# Recognition of RimM by a designed minibinder

The chosen site on RimM, a ribosome maturation factor from Pseudomonadota, posed a problem of mixed chemistry. Its strands and loops offered backbone groups for hydrogen bonding, while aromatic and aliphatic side chains lay among charged ones such as Glu101, Glu152 and Lys157. A binder had to cover the nonpolar surface without stranding the polar groups.

Target sequence: MNKKIPIAKVISAFGIKGEVKLAVYSKEPQKIEKYQLFYASGDLLKLKFSNKNKTVIGSANGDPMMIAKIDGVDDRNKAEELRGIEIFTERDNFSKTKKNEFYYVDLVGLDVLNMNSQKIGKVINVYDYGAGGVIEVEFLLETLPKDYQRIENFPFKNAIFPEVNLAENFIMIDLLEGLLL

Starting binder, 65 residues: MNNIFKEDSLGSLILWAFLRSQRGKRSFEEYLESALKKFGGKLSEEDKKYEQFFAEKYKEQKKNQ

All structures and effects on binding described here came from computation, not experiment. A script chose the changes, and each variant was compared with the parent sequence, the leading design at that point. Changed residues belong to the binder, and the partners they touch belong to the target.

## 1. R23N

Arg23, in the binder's first helix, hydrogen-bonded to target Gln149 and formed a salt bridge with Glu152. With R23N, predicted binding was unchanged, and the parent sequence was kept. The shorter, neutral Asn only grazed Gln149, so these polar links probably contributed little.

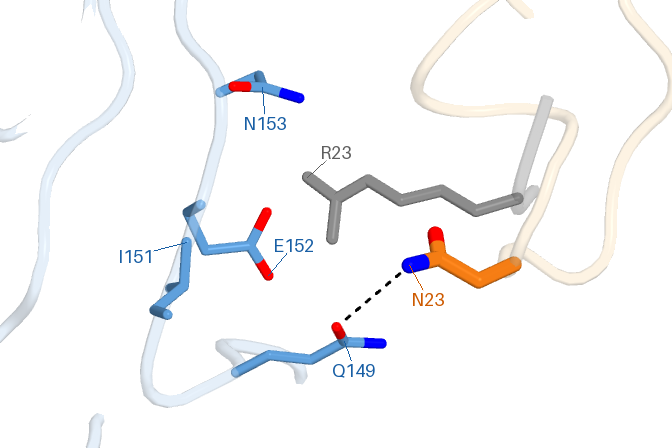
R23N near target Gln149 and Glu152, with the old side chain in gray, the new one in orange and target residues in blue. These views use one predicted model apiece and draw its polar contacts as dashes; the description keeps to bonds found in a majority of the models.

## 2. I4R, F5V, D8T, L19W

In the binder's strand, Ile4 touched target Tyr103, while Phe5 filled a largely nonpolar patch including Tyr104, Val126 and Phe156. Asp8 paired with Lys157, and Leu19 met Val134. The variant scored far below the parent sequence and could not be placed reliably. Shrinking Phe5 may have cost packing, but no single change could be blamed.

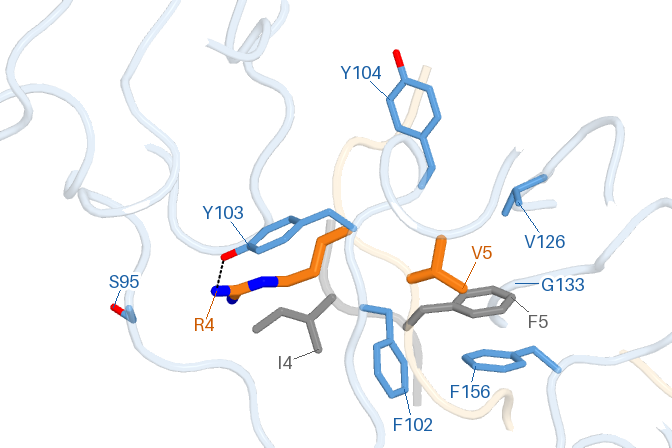
F5V and I4R beside target Tyr103, Tyr104, Val126 and Phe156.

## 3. N2M, E7I, S12Y, R20W

Asn2 and Glu7 hydrogen-bonded to the target backbone at Pro6 and Asn158, respectively. Ser12 lay against Gly132, Gly133 and Pro155, and Arg20 bonded to the Leu180 backbone. The predicted effect was strongly negative, with no dependable binding geometry. Lost polar bonds and crowding by the new rings were both plausible causes.

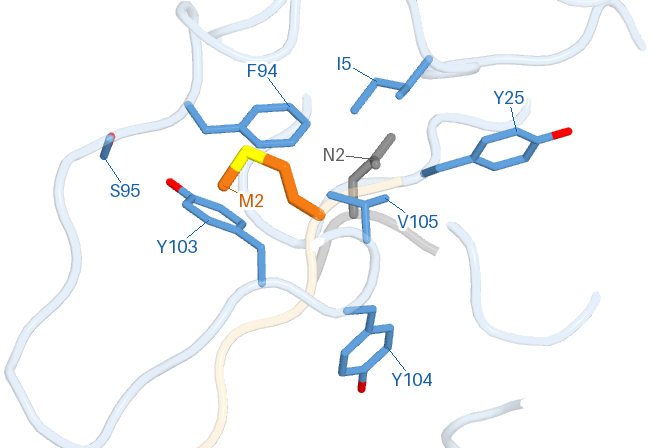
N2M, laid onto the parent's pose, near target Tyr25, Phe94 and Tyr104.

## 4. N3F

Asn3, in the strand, rested against target Tyr104 and paired with its backbone. N3F was predicted to be tolerated, without gain, and was not adopted. Phe preserved both interactions, as might be expected where the hydrogen bond needs only main-chain atoms.

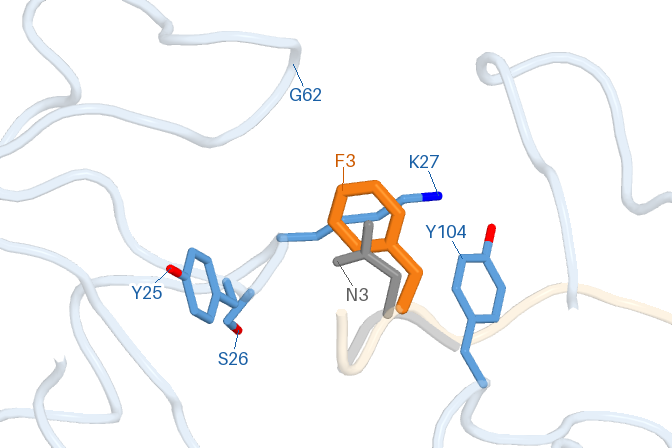
N3F beside target Tyr25 and Tyr104.

## 5. N3I

The same Asn3, paired with target Tyr104, was replaced by a β-branched residue. This variant was expected to be a stronger binder and became the parent sequence.

Ile3 lay against Tyr103, and the strand slipped by one residue. Binder Asn2 now paired with Tyr104, Ile4 took over the nonpolar patch and the backbone bond to Phe102, and Phe5 moved to Glu101. Since Phe at position 3 had brought no gain, hydrophobicity alone seemed insufficient. The shape and strand preference of Ile may have favored the new alignment.

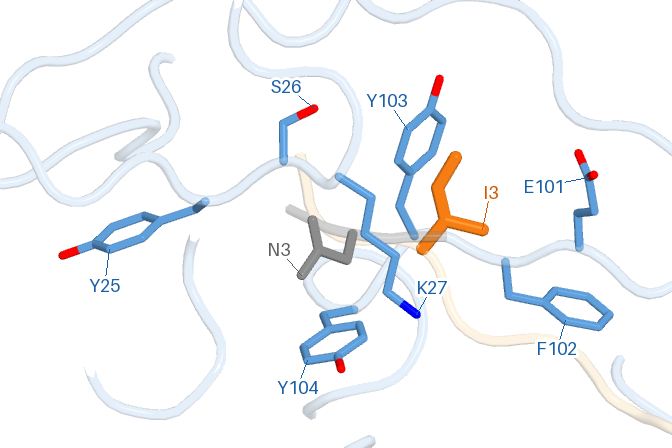
N3I near target Phe102, Tyr103 and Tyr104.

## 6. K38V

Lys38, in the second helix, bonded to the backbone of target Glu177 and touched Leu179. After K38V, predicted binding was about the same, and Lys was retained. Val only brushed Gly178, suggesting that the lysine's contacts were dispensable in this setting.

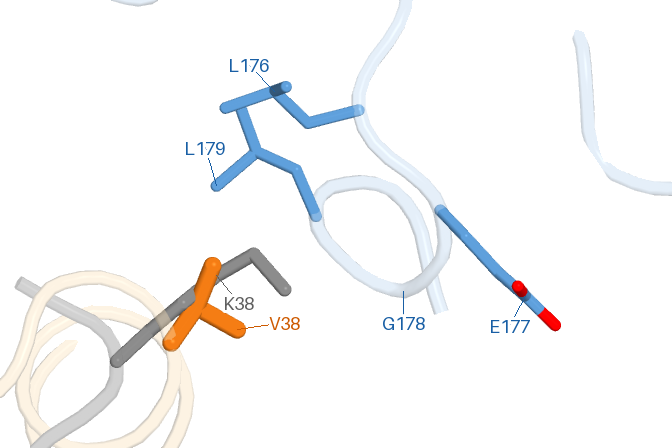
K38V beside target Glu177, Gly178 and Leu179.

## 7. L13T, I14T, W16Y, R20K

Along the first helix, Leu13 touched target Pro155 and Ile14 skimmed Ala131. Trp16 covered Phe154, Pro155 and Leu179 while bonding to the Asn153 backbone, and Arg20 paired with Glu152. The combination was predicted to be severely damaging, and its placement was uncertain. Loss of the indole, which supplied both a broad surface and a hydrogen bond, was a possible cause.

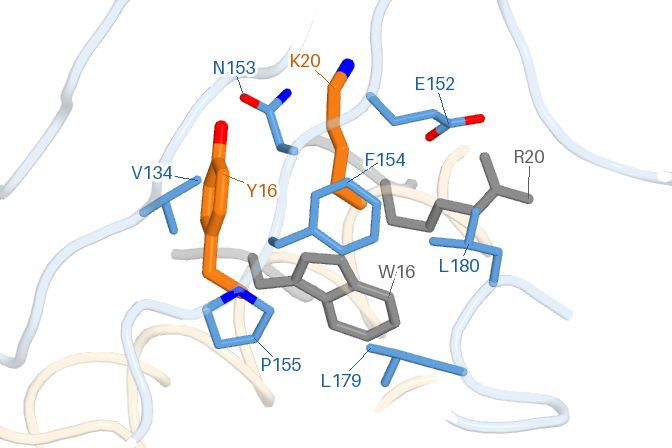
W16Y and R20K, laid onto the parent's pose, near target Glu152, Asn153 and Pro155.

## 8. I14T

Ile14 made only glancing contact with target Ala131. Taken alone, I14T left predicted binding unchanged and was not carried forward. Thr remained just as peripheral, making it an unlikely cause of the preceding loss.

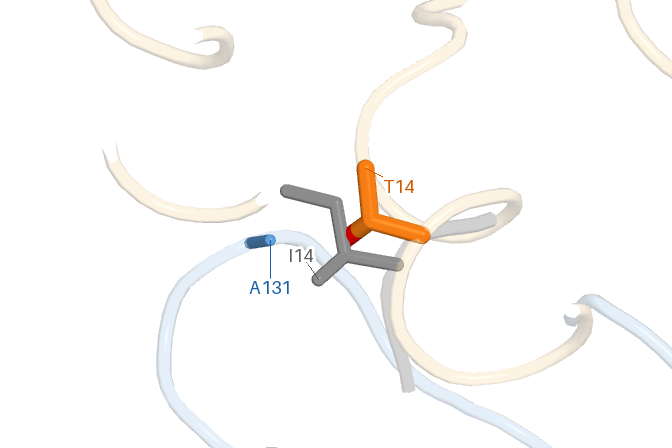
I14T near target Ala131.

## 9. N2R, S12T, L15A, R26Q

Asn2 lay against target Tyr25 and Tyr104, Ser12 against Gly132 and Pro155, and Leu15 against Tyr127, Tyr129 and Val134. Arg26 bonded to the Leu181 backbone. The variant scored below the parent sequence. Thr12 gained hydrogen bonds, but Ala15 reached only Tyr129, Arg2 left Tyr25 and Gln26 lost the Leu181 bond. Together, these losses apparently outweighed the gains.

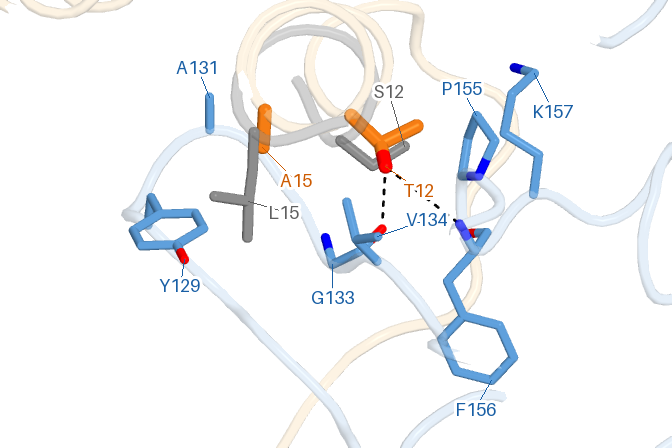
S12T and L15A among target Tyr129, Ala131, Val134 and Pro155.

## 10. I4L

Ile4 paired with the backbone of target Phe102 and nestled among Tyr104, Val126, Gly133 and Phe156. Predicted binding was reduced by I4L. Leu made only marginal contact with Phe102 and Asp128. Because the two residues are isomers, the position of the branch probably mattered to the fit.

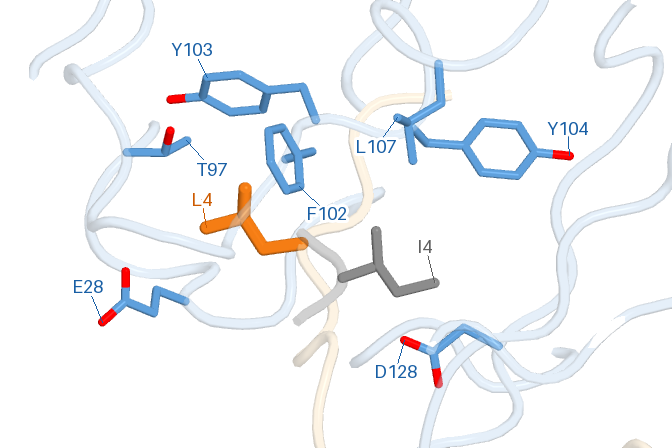
I4L near target Phe102, Tyr104 and Asp128.

## 11. F5W, S12L, L19F, Y50F

Phe5 touched target Glu101, Ser12 met Gly132 and Pro155, Leu19 met Asn153, and Tyr50 in the third helix covered Gly130 and Ala131. The variant was expected to be a much weaker binder, and no trustworthy pose emerged. Leu12 may have been too large to sit so near the target backbone, though its effect was not isolated.

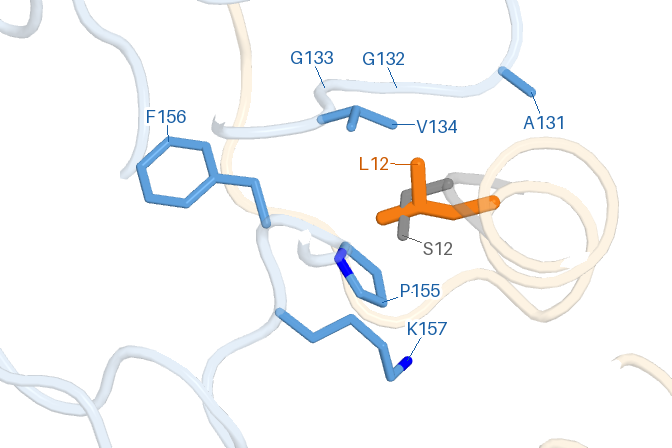
S12L beside target Gly132, Gly133 and Pro155.

## 12. E7V

Glu7, in the loop after the strand, made main-chain hydrogen bonds with target Phe156 and Asn158. The predicted effect of E7V was negative. Val paired with Asn100 instead and touched Phe102 and Phe156, while binder Ile3 displaced Asn2 opposite Tyr104. The strand thus seemed to slide back toward its original alignment, perhaps drawn by burial of the valine.

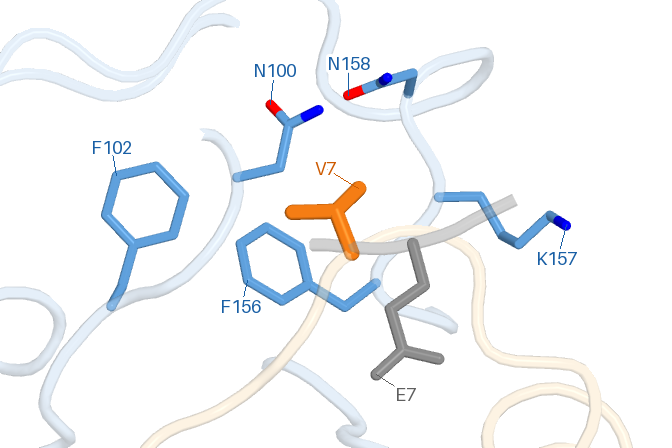
E7V among target Asn100, Phe102, Phe156 and Asn158.

## 13. G11E, S12G, L15I, D47E

Gly11 and Asp47 lightly touched target Ala131. Ser12 rested on Gly132 and Pro155, and Leu15 on Tyr127, Tyr129 and Val134. Predicted binding was sharply reduced. Glu11 reached Ala131, but Gly12 scarcely met Pro155, Ile15 kept only Tyr129 and Glu47 found no lasting partner. Poorer seating of the first helix was a likely explanation, and binder Ile4 also lost packing.

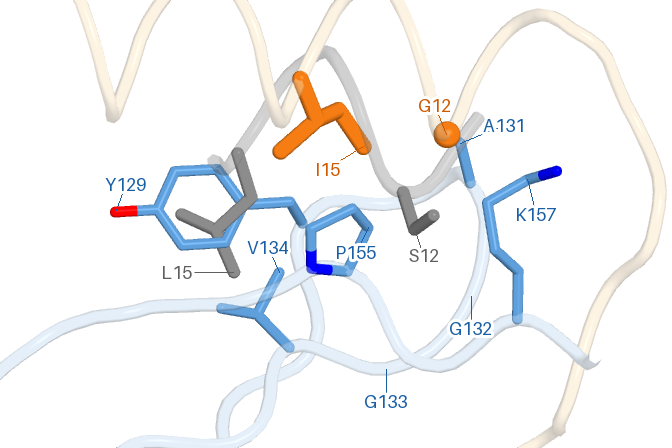
S12G and L15I near target Tyr129, Val134 and Pro155.

## 14. K6R, L10H, G11D, F54Y

Lys6 stretched among target Phe102, Phe156, Phe161 and Val164 and hydrogen-bonded to Asn158. Leu10 skimmed Lys157, Gly11 skimmed Ala131 and Gly132, and Phe54 lay on Tyr129. The set was predicted to be damaging. Arg6 added hydrogen bonds but lost Phe102 and Val164, Tyr54 loosened from Tyr129, and His10 and Asp11 stayed peripheral. The added polar bonds may not have repaid the lost packing.

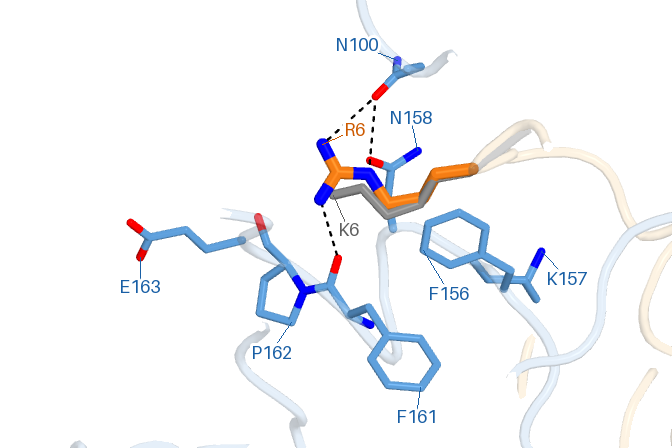
K6R among target Asn100, Phe156, Asn158 and Phe161.

## 15. F39Y

Phe39, in the second helix, contacted target Lys157, Ile160, Leu176 and Leu179. F39Y was predicted to be advantageous and entered the parent sequence. Tyr lay against Lys157 and Leu180 and hydrogen-bonded to the Glu177 backbone, while binder Trp16 gained contact with Leu181. The hydroxyl probably supplied a polar anchor while the ring continued to cover nonpolar surface.

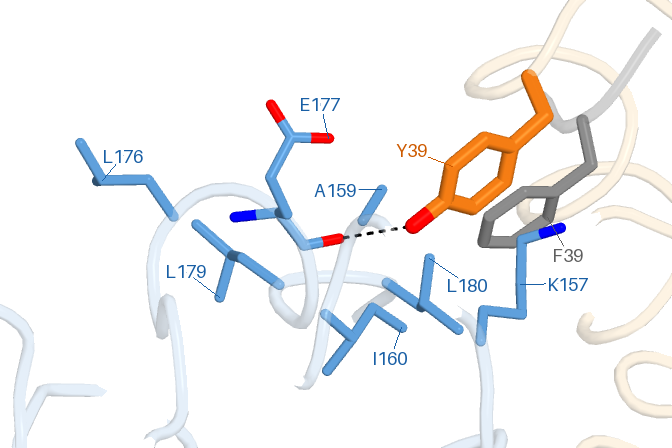
F39Y near target Lys157, Glu177 and Leu180.

## 16. I4V, F5K, E7S, R20K

Ile4 occupied the target patch around Tyr104 and Val126, Phe5 touched Glu101, Glu7 paired with the Phe156 and Asn158 backbone, and Arg20 bridged to Glu152. Predicted binding was improved, and all four changes were carried forward.

Val4 kept the β-branch and most of the packing, Lys5 set a positive charge near Glu101, Ser7 retained the Phe156 bond, and Lys20 preserved the salt bridge. Binder Asp8 also gained a salt bridge with Lys157. Better charge matching may have helped, but the credit could not be divided.

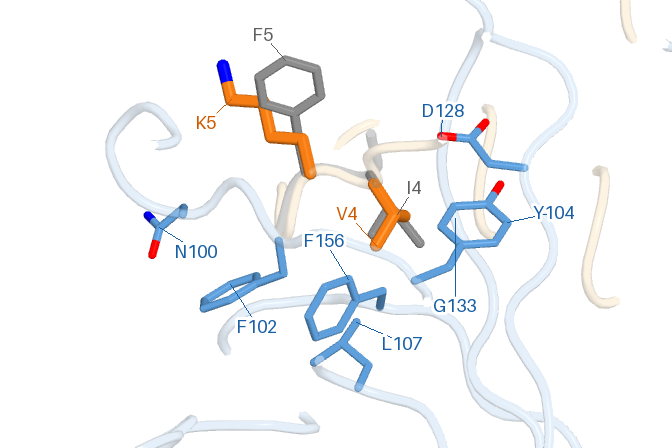
I4V and F5K near target Phe102, Tyr104 and Phe156.

## 17. K5V, S7N, S9E, S34E

Lys5 touched target Glu101. Ser7 bonded to the backbone of Phe156, Ser9 to that of Ala131, and Ser34 to that of Leu180 and Leu181. The variant was expected to be a weaker binder. Its pose shifted, with Val5 entering the nonpolar patch and Asn7 pairing with Asn100. Glu9 only touched Gly132, and Glu34 had no steady partner. A return to the original strand alignment and the lost serine bonds may both have contributed.

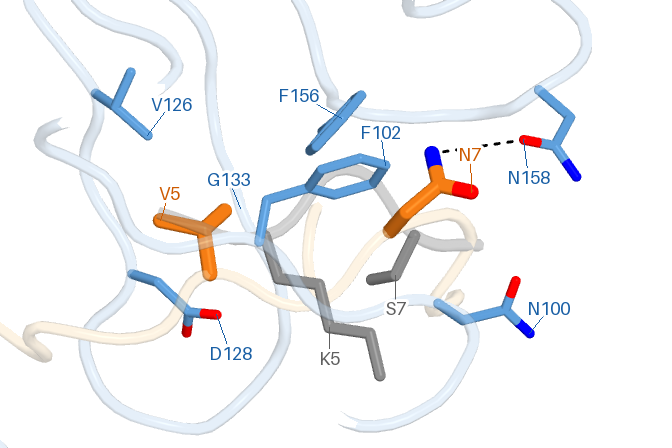
K5V and S7N near target Asn100, Phe102 and Val126, with the old binder laid onto the new pose.

## 18. K38I

Lys38 now hydrogen-bonded to the backbone of target Leu176, Glu177 and Leu179. K38I scored below the parent sequence. Ile touched Leu179 but could not replace those bonds. Val had been tolerated earlier, so the lysine may have mattered more once it was more fully engaged, next to binder Tyr39.

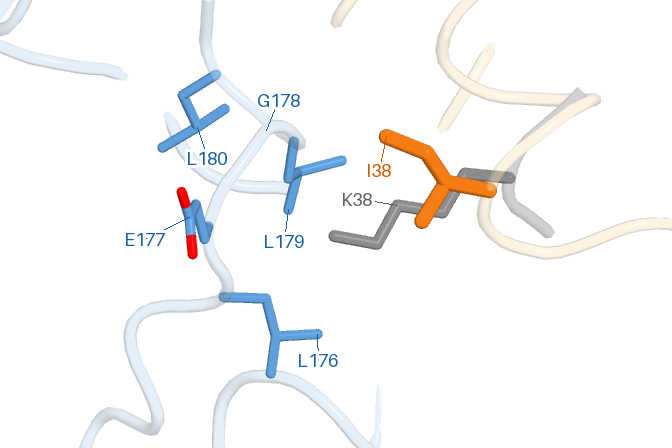
K38I beside target Leu176, Glu177 and Leu179.

## What the site favored

The best design overall was variant 16, carrying N3I, I4V, F5K, E7S, R20K and F39Y. It scored far above the starting binder, and its interface was modelled with confidence.

Final sequence: MNIVKKSDSLGSLILWAFLKSQRGKRSFEEYLESALKKYGGKLSEEDKKYEQFFAEKYKEQKKNQ

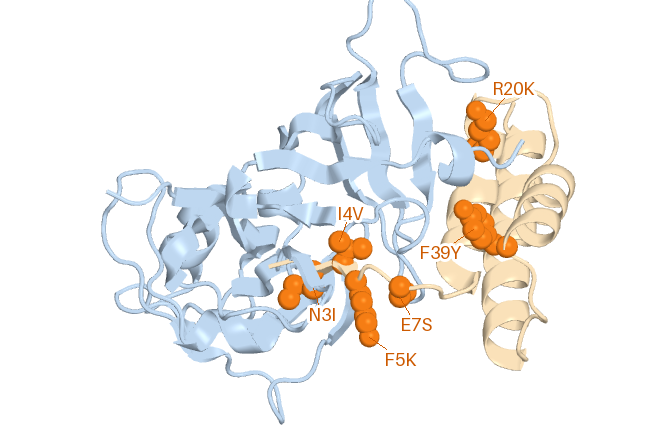
The final complex, with the target in pale blue, the binder in pale orange and side chains that differ from the start as orange spheres.

The predictions favored a binder strand paired with target Phe102 and Tyr104, with Ile3 against Tyr103 and a β-branched Val or Ile at position 4 among Tyr104, Val126 and Phe156. They disfavored Leu at position 4, and variants that placed Val at position 5 or 7 and restored the original alignment. Lys6 suited a site that called for both a long aliphatic chain and a polar tip.

In the binder's first helix, the favored designs kept a small Ser12 against target Pro155, Leu15 across Tyr127, Tyr129 and Val134, and Trp16 at the Asn153 backbone. Replacements there appeared only in combinations, so these preferences were less certain. Position 14 and the Arg23 side chain seemed less demanding.

In the second helix, the predictions favored Tyr39 and, alongside it, Lys38 as hydrogen-bond donors to the target backbone around Glu177. Overall, they rewarded closely fitted nonpolar side chains bordered by such donors, and generally disfavored trading that fit for extra bulk or polar contacts.